Biochemist: What is the target, and where does the binder sit?

Structural biologist: It is a carboxymuconolactone decarboxylase family protein from Enterobacterales, possibly just one domain. The site is mostly helical, with some loops. Every structure and outcome here is predicted rather than measured, and real binding may differ.

Biochemist: The target sequence is: PALANALSALSIEVAKTSIDPALKHLIDIRVSQLNGCTFCLDMHSKESKIAGERELRLYHLAAWRESPLFSAREKAALAFTEALTQIGV

The starting minibinder, 81 residues long, is: SDDDIEDIMLKTIVINLLQIAGMILAIFDDDDDDDELSEKAFSNIAKRFDKNIKLLEKKGKDNEKMKKVAKAAKKVAKALN

Backbone model:
Amino acid sequence: PALANALSALSIEVAKTSIDPALKHLIDIRVSQLNGCTFCLDMHSKESKIAGERELRLYHLAAWRESPLFSAREKAALAFTEALTQIGV
Amino acid sequence: SDDDIEDIMLKTIVINLLQIAGMILAIFDDDDDDDELSEKAFSNIAKRFDKNIKLLEKKGKDNEKMKKVAKAAKKVAKALN
């Protein structure tokens, strides 16, 4: 119950921040790929497609650095994501 | 600009915290009988969670919303112990 309550409270505080949903989906998917979490990847990929994301951008995401399909802002977020996710691997 | 980069960095840390929290929840729901694998995965996840909290505290110290996120994330870390 303490862990569940704490996780709920975290989710509430995160929701109060202004995060572009399309950007959040890209980050969530990239983290899932790096973690090797197929359940996470399945969930976040489906959510992204439902929100209107192009399949080609999802196919390119593993190689985002060289892809012309991502903006400079998106690439900055993806770079931070890789640095933050690869800790301890 | 510098403001854009800081905004992206803070939001990226927050999103990573939320996804790590989701992985913590998934581990607690898992009835997997491979306890050694679960313990190693949990330890790695917990270390990443702690490091992201510290970074958010450092980079977001002047941002009221980010301070609240960090405070809530610290409570999650405490509940894991």
């Amino acid at each position: 119950p303490a862990l569940a309550n704490a996780l709920s409270a975290l989710s509430i505080e995160v929701a109060k921040t202004s995060i572009d949903p399309a950007l959040k989906h890209l980050i969530d998917i990239r983290v899932s790929q790096l973690n090797g979490c197929t359940f996470c990847l399945d969930m976040h990929s489906k959510e992204s497609k439902i929100a209107g994301e192009r399949e080609l951008r999802l196919y390119h995401l593993a190689a985002w650095r060289e892809s012309p399909l991502f903006s400079a802002r998106e690439k900055a977020a993806l770079a931070f994501t890789e640095a933050l996710t690869q800790i301890g691997v | 600009s510098d403001d854009d980069i800081e905004d992206i960095m803070l939001k990226t840390i927050v999103i990573n915290l939320l996804q790590i929290a989701g992985m913590i929840l998934a581990i607690f729901d898992d009835d997997d009988d491979d306890d050694e694998l679960s313990e190693k995965a949990f330890s790695n996840i917990a270390k990443r969670f702690d490091k992201n909290i510290k970074l958010l505290e450092k980079k977001g110290k002047d941002n009221e919303k980010m301070k609240k996120v960090a405070k809530a994330a610290k409570k999650v870390a405490k509940a894991l112990n």

Each candidate mutates the parent, meaning the best binder so far. Are Arg48 to Leu and Ala79 to Asp likely to harm binding?

Structural biologist: Yes, they are likely harmful. Leu48 packs against target Thr85 and Ile87 but cannot make arginine's hydrogen bonds to target Asn35 and the Thr85 backbone. Asp79 puts a charge beside the target's nonpolar Ala2 and Leu3. Either could cost, and the parent stays.

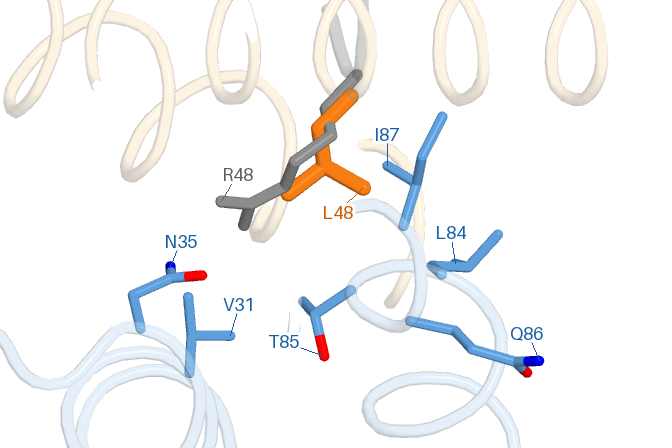
Arg48 to Leu near target Asn35, Thr85 and Ile87, with the old side chain gray, the new orange and target residues blue. Each close-up shows one of several predicted models, with close polar atoms joined by dashes; only those that persist from model to model count as bonds in the text.

Biochemist: How do Lys11 to His and Val76 to Trp change binding?

Structural biologist: They erode predicted binding. His11 hydrogen-bonds to target Asp28 instead of the Ser18 backbone, and bulky Trp76 exchanges target Leu10 for Leu3. Neighboring contacts shift too, suggesting a disturbed fit.

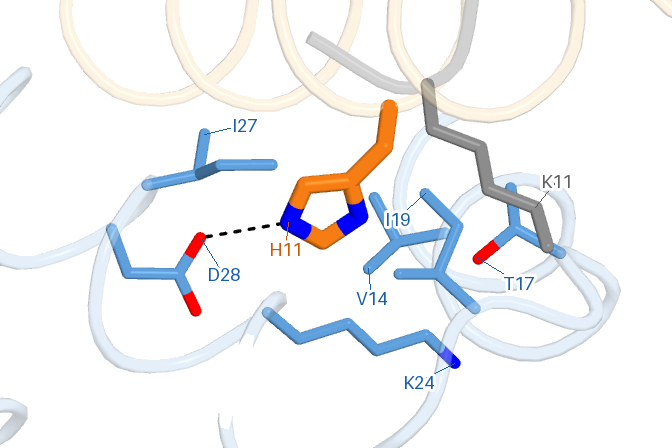
Lys11 to His near target Ile19 and Asp28, with the old binder laid onto the new pose.

Biochemist: Assess whether Ile5 to Met and Ala41 to Lys damage binding.

Structural biologist: They don't; predicted binding is stable. Met5 packs against target Ala76, which isoleucine only grazes, while position 41 makes no lasting contact either way. Neither mutation is kept.

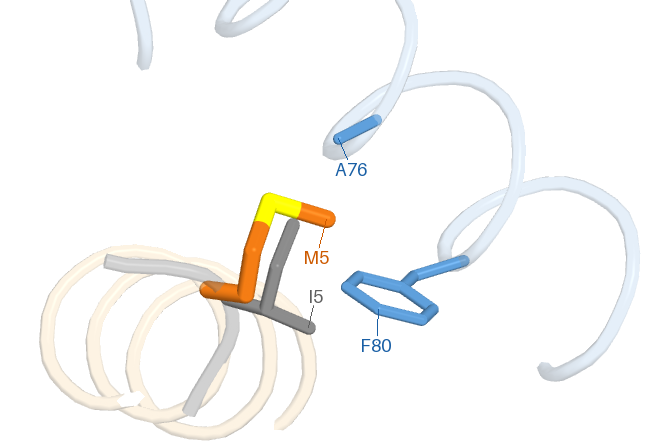
Ile5 to Met beside target Ala76 and Phe80.

Biochemist: Are Thr12 to Val and Gln19 to Glu likely to be harmful?

Structural biologist: No, likely neutral, so the parent stays. Glu19 trades hydrogen bonds with target Asp28 and Ser32 for one with His44, and brings a negative charge near Asp28. Val12 fits among target Ala77, Phe80, Thr81 and Leu84, perhaps compensating.

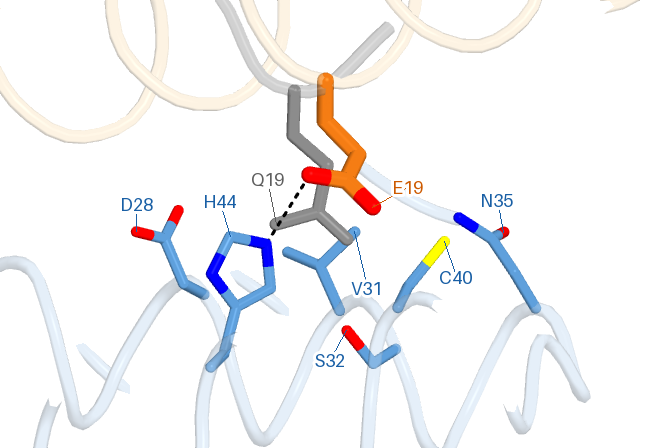
Gln19 to Glu near target Asp28, Ser32 and His44.

Biochemist: What do Ile5 to Met and Ile13 to Met do together?

Structural biologist: They boost predicted binding, and this candidate becomes the parent. Met5 packs against target Ala76 and Phe80, and Met13 against Leu84, all surfaces the isoleucines hardly reach. Longer, flexible side chains plausibly close those gaps. Met5's earlier neutral showing points toward Met13, though neither appears alone.

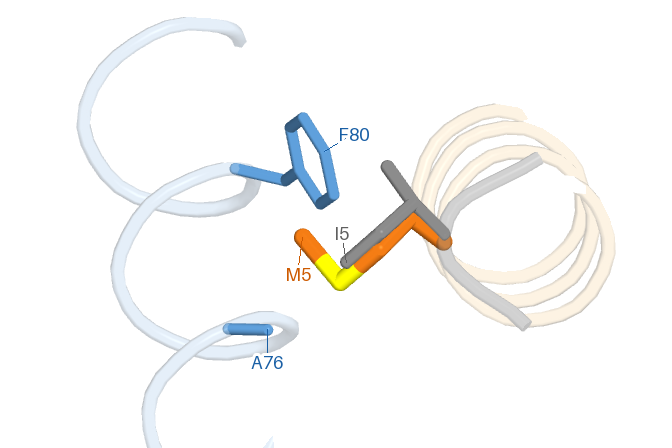
Ile5 to Met beside target Ala76 and Phe80.

Biochemist: Do Lys11 to Asp and Gln19 to Glu damage binding?

Structural biologist: They do; predicted binding suffers. Asp11 loses lysine's hydrogen bond to the target Ser18 backbone. Glu19 again gives up its bonds to target Asp28 and Ser32 and faces a like charge, this time possibly with nothing to compensate.

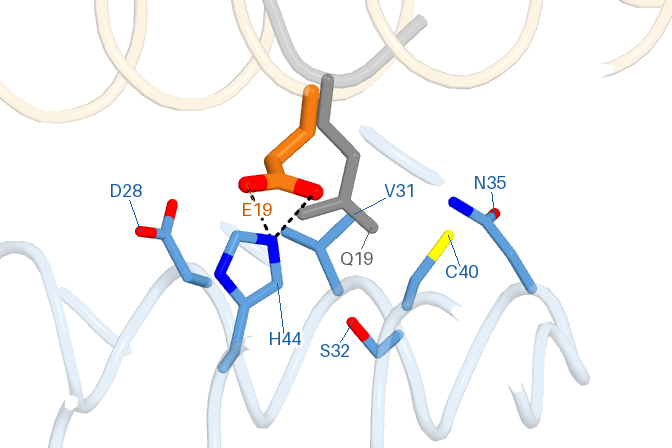
Gln19 to Glu near target Asp28, Ser32 and His44.

Biochemist: Would Phe28 to Gly and Phe49 to Leu be harmful?

Structural biologist: Yes, likely harmful. Gly28 removes the ring resting on target Leu3, and Leu49 loses a faint touch on target Leu10. Binder Ile24 picks up Leu3, apparently not enough. Glycine also tends to loosen helices.

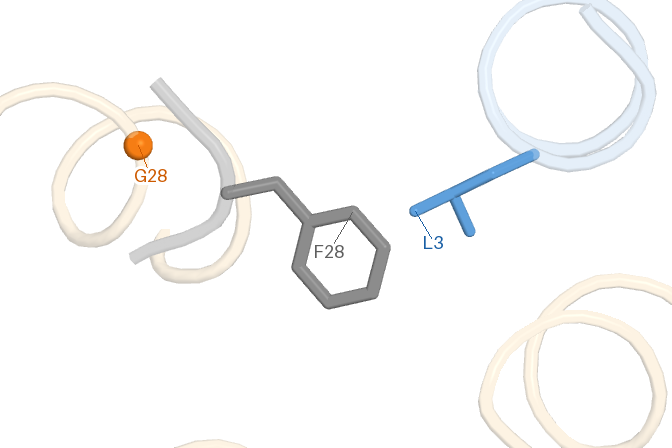
Phe28 to Gly beside target Leu3.

Biochemist: Briefly, how do Met9 to Leu and Val69 to Ala change binding?

Structural biologist: They sharply erode predicted binding. Leu9 still meets target Phe80, but Ala69 is too short to reproduce valine's packing against target Glu13 and Val14. That gap is the more visible suspect.

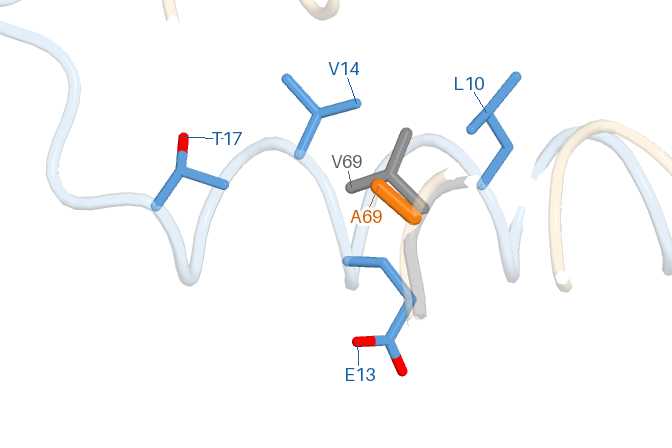
Val69 to Ala near target Glu13 and Val14.

Biochemist: Assess whether Val14 to Glu and Arg48 to Pro damage binding.

Structural biologist: They do, severely, with no reliable complex predicted. In the parent, binder Val14 meets the target's own Val14, a poor spot for a charge. Proline cannot make Arg48's hydrogen bond to target Asn35 and may disrupt the second helix.

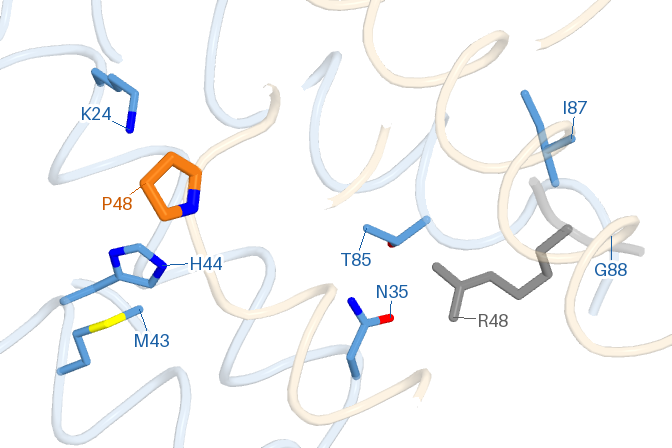
Arg48 to Pro near target Asn35 and Gly88, with the variant laid onto the earlier design's pose.

Biochemist: Are Thr12 to His and Ala21 to Ile likely to hurt?

Structural biologist: Yes, likely very harmful, and the binder's placement becomes uncertain. Thr12 nestles among target Ile27, Phe80, Thr81 and Leu84, where valine seems tolerated but a histidine ring may not fit. Ala21 skims target Leu7 and Leu10, so isoleucine might crowd them.

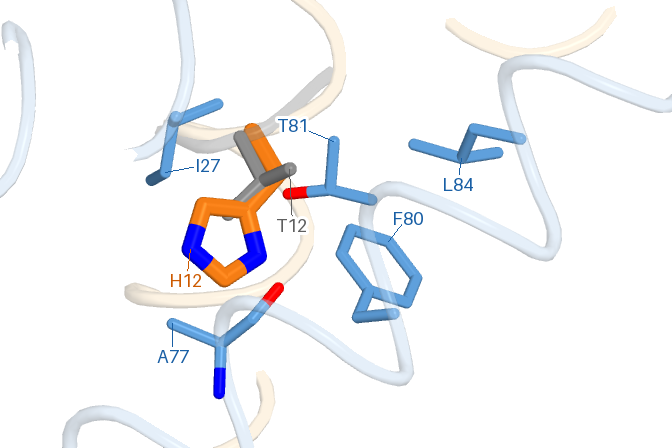
Thr12 to His among target Ile27, Phe80, Thr81 and Leu84.

Biochemist: Explain how Ala21 to Gln and Arg48 to Ala change binding.

Structural biologist: They greatly erode predicted binding. Gln21 sets a polar side chain against target Leu7, while Ala48 loses both the hydrogen bond to target Asn35 and the packing on Gly88. Arginine's reach probably matters, although each replacement comes with another mutation.

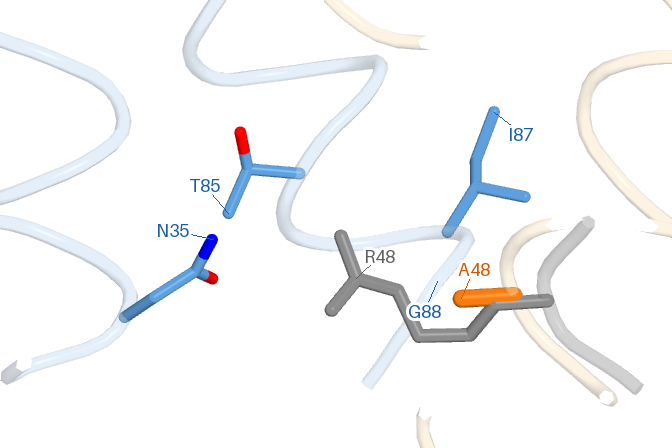
Arg48 to Ala near target Asn35 and Gly88.

Biochemist: Do Val69 to Glu and Ala79 to Gln damage binding?

Structural biologist: They do; predicted binding suffers badly, with no dependable pose. Glu69 would replace snug packing on target Glu13 and Val14 with a charge that Glu13 should repel. Gln79 would put a larger, polar group against target Leu3.

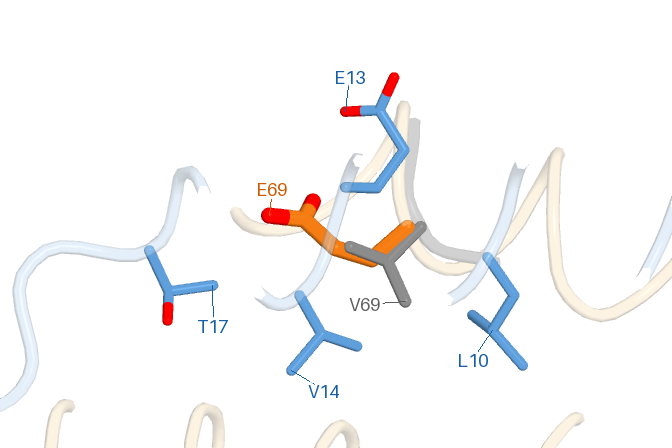
Val69 to Glu near target Glu13 and Val14.

Biochemist: Are Phe49 to Asn and Lys68 to Asn likely to be harmful?

Structural biologist: Yes, likely very harmful; no convincing arrangement emerges. The contacts don't explain it, since Phe49 and Lys68 only brush target Leu10 and Glu13, respectively. Perhaps phenylalanine supports the binder's fold, or asparagine weakens its helices.

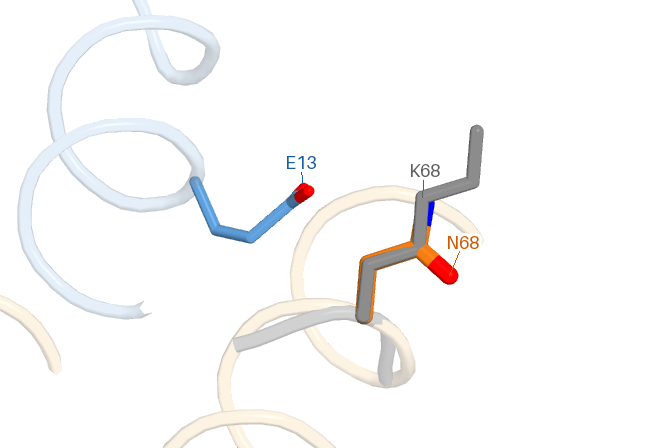
Lys68 to Asn beside target Glu13.

Biochemist: How do Asp4 to Leu and Ala73 to Gly affect binding?

Structural biologist: They erode predicted binding heavily. Leu4 cannot form aspartate's salt bridge with target Arg73. Gly73 lacks the methyl group that packs against target Leu10, and may also make the third helix less stable.

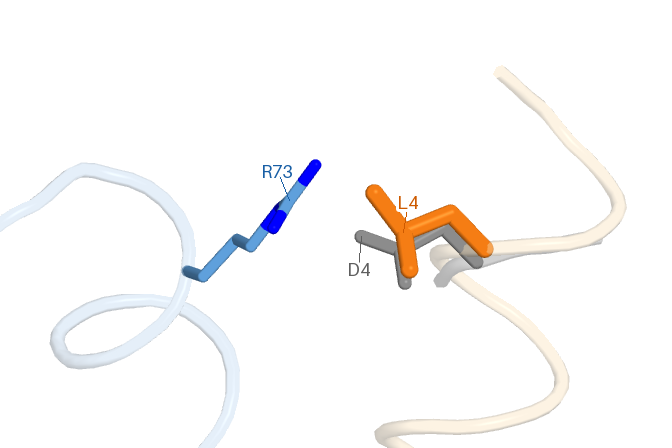
Asp4 to Leu beside target Arg73.

Biochemist: Assess whether Met5 to Val and Ile15 to Trp damage binding.

Structural biologist: They do; predicted binding falls steeply. Val5 keeps target Phe80 but loses Ala76. Trp15 retains isoleucine's packing on target Ile19, Lys24 and Ile27 and even adds hydrogen bonds. However, binder Lys11 and Gln19 lose bonds to the target's backbone, so the large ring may displace its neighbors.

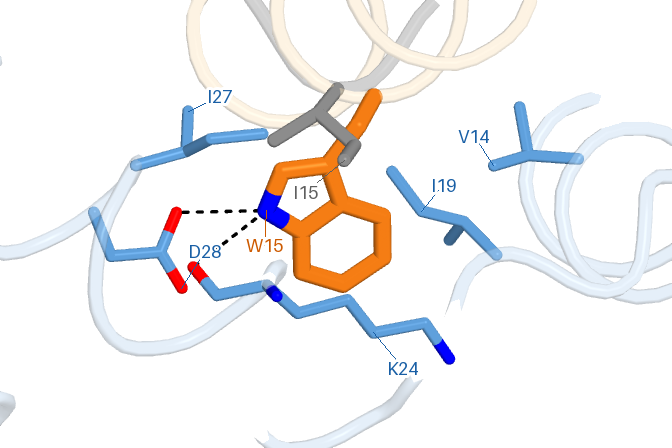
Ile15 to Trp among target Ile19, Lys24, Ile27 and Asp28.

Biochemist: Are Met9 to Gln and Ala79 to Gly likely to harm binding?

Structural biologist: Yes, likely very harmful. Gln9 still touches target Phe80 but is more polar, and binder Met5 and Ile8 lose their hold on that ring. Gly79 nearly lets go of target Leu3. Both hydrophobic patches appear less well covered.

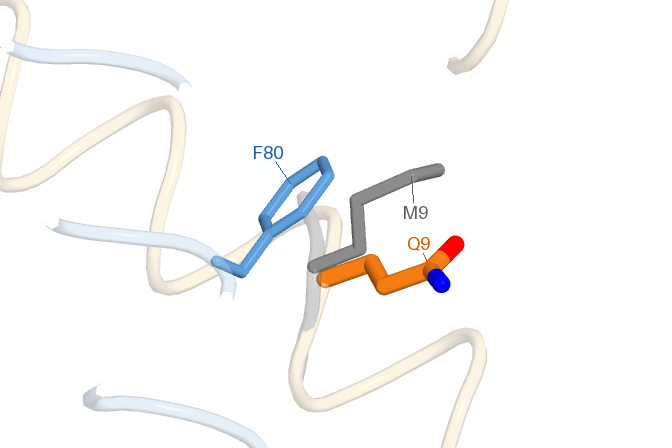
Met9 to Gln beside target Phe80.

Biochemist: What do Phe28 to Tyr and Lys65 to Ile do to binding?

Structural biologist: They erode it in the prediction. Tyr28 still rests on target Leu3. Ile65 keeps contact with target Thr17 but cannot make lysine's hydrogen bond to the Lys16 backbone, which seems the likelier cost.

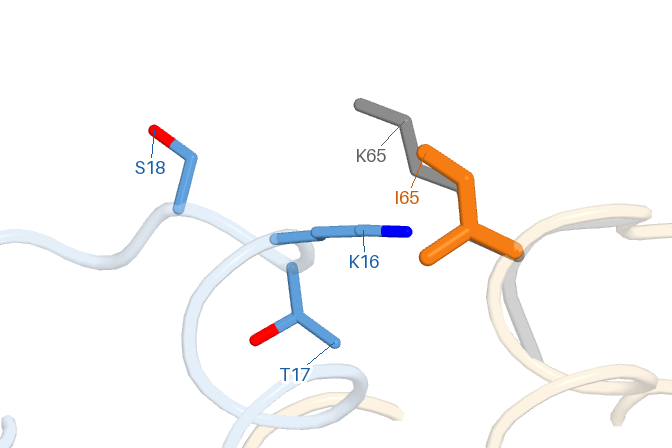
Lys65 to Ile near target Lys16 and Thr17.

Biochemist: Do Ile8 to Leu and Met9 to Tyr damage binding?

Structural biologist: They don't; predicted binding improves, making this the parent. Leu8 adds target Ala76 to its contacts with Arg73, Ala77 and Phe80, and Tyr9 extends from target Phe80 to Leu84. Binder Asn16 and Asn52 gain hydrogen bonds to the target backbone at Leu84 and Ile87, respectively, though Met5 loses its packing. Broader coverage plausibly helps, but the credit can't be divided.

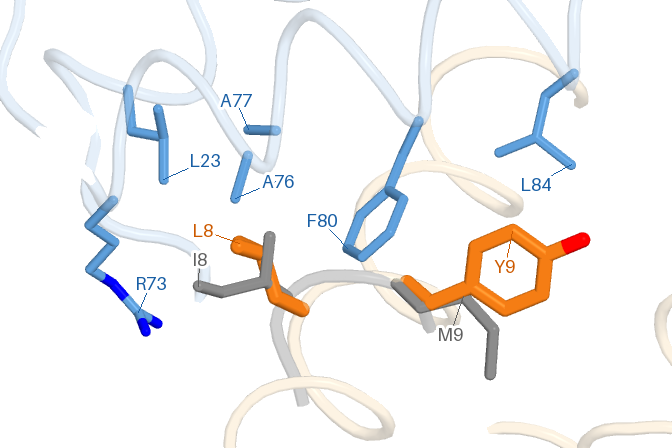
Ile8 to Leu and Met9 to Tyr near target Ala76, Phe80 and Leu84.

Biochemist: Are Gln19 to Glu and Leu55 to Lys likely to be harmful?

Structural biologist: Yes, likely harmful. Glu19 bonds to target His44 but again loses Ser32 and confronts Asp28's charge. Lys55 still touches target Ile87, yet brings a charge to that hydrophobic residue, and binder Asn52 loses its contacts there.

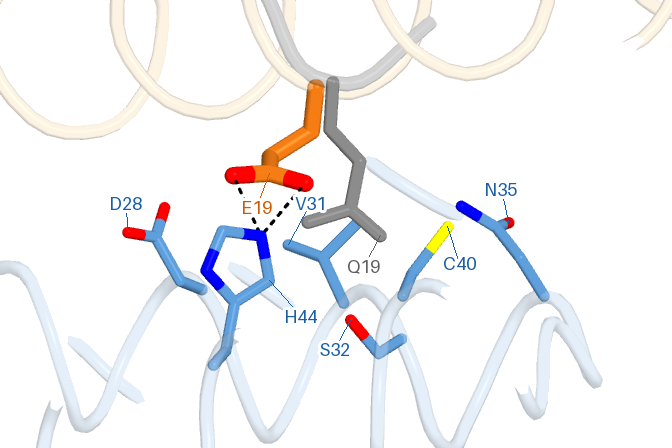
Gln19 to Glu near target Asp28, Ser32 and His44.

Biochemist: Which design comes out best overall?

Structural biologist: The one carrying Ile5 to Met, Ile13 to Met, Ile8 to Leu and Met9 to Tyr. It is predicted to bind far better than the start, with a confidently modelled interface.

Its sequence is: SDDDMEDLYLKTMVINLLQIAGMILAIFDDDDDDDELSEKAFSNIAKRFDKNIKLLEKKGKDNEKMKKVAKAAKKVAKALN

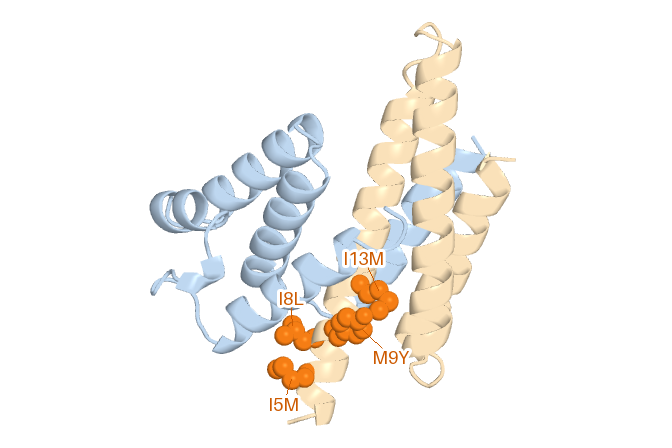
The whole final complex, target pale blue and binder pale orange, with side chains that differ from the start as orange spheres.

Biochemist: So what does this target want from a binder?

Structural biologist: The predictions favor well-fitted hydrophobic coverage. On the binder's first helix, Leu8, Tyr9 and Met13 cover the target's Ala76, Phe80 and Leu84 patch, alongside a compact residue at binder position 12. Binder Val14, Ile15 and Phe28 meet target Val14, Ile27 and Leu3, respectively. On the third helix, Val69, Ala73, Val76 and Ala79 supply modest nonpolar side chains against the target's stretch from Leu3 to Val14.

They also favor keeping specific polar pairs: binder Asp4 with target Arg73, neutral binder Gln19 with target Asp28 and Ser32, binder Arg48 with target Asn35, and binder Lys65 with the target Lys16 backbone.

They disfavor bulky rings at binder positions 12, 15 and 76, acids facing target Glu13 or Asp28, polar groups on hydrophobic patches, and glycine or proline within helices. Since the mutations come in pairs, each single-position preference remains an inference.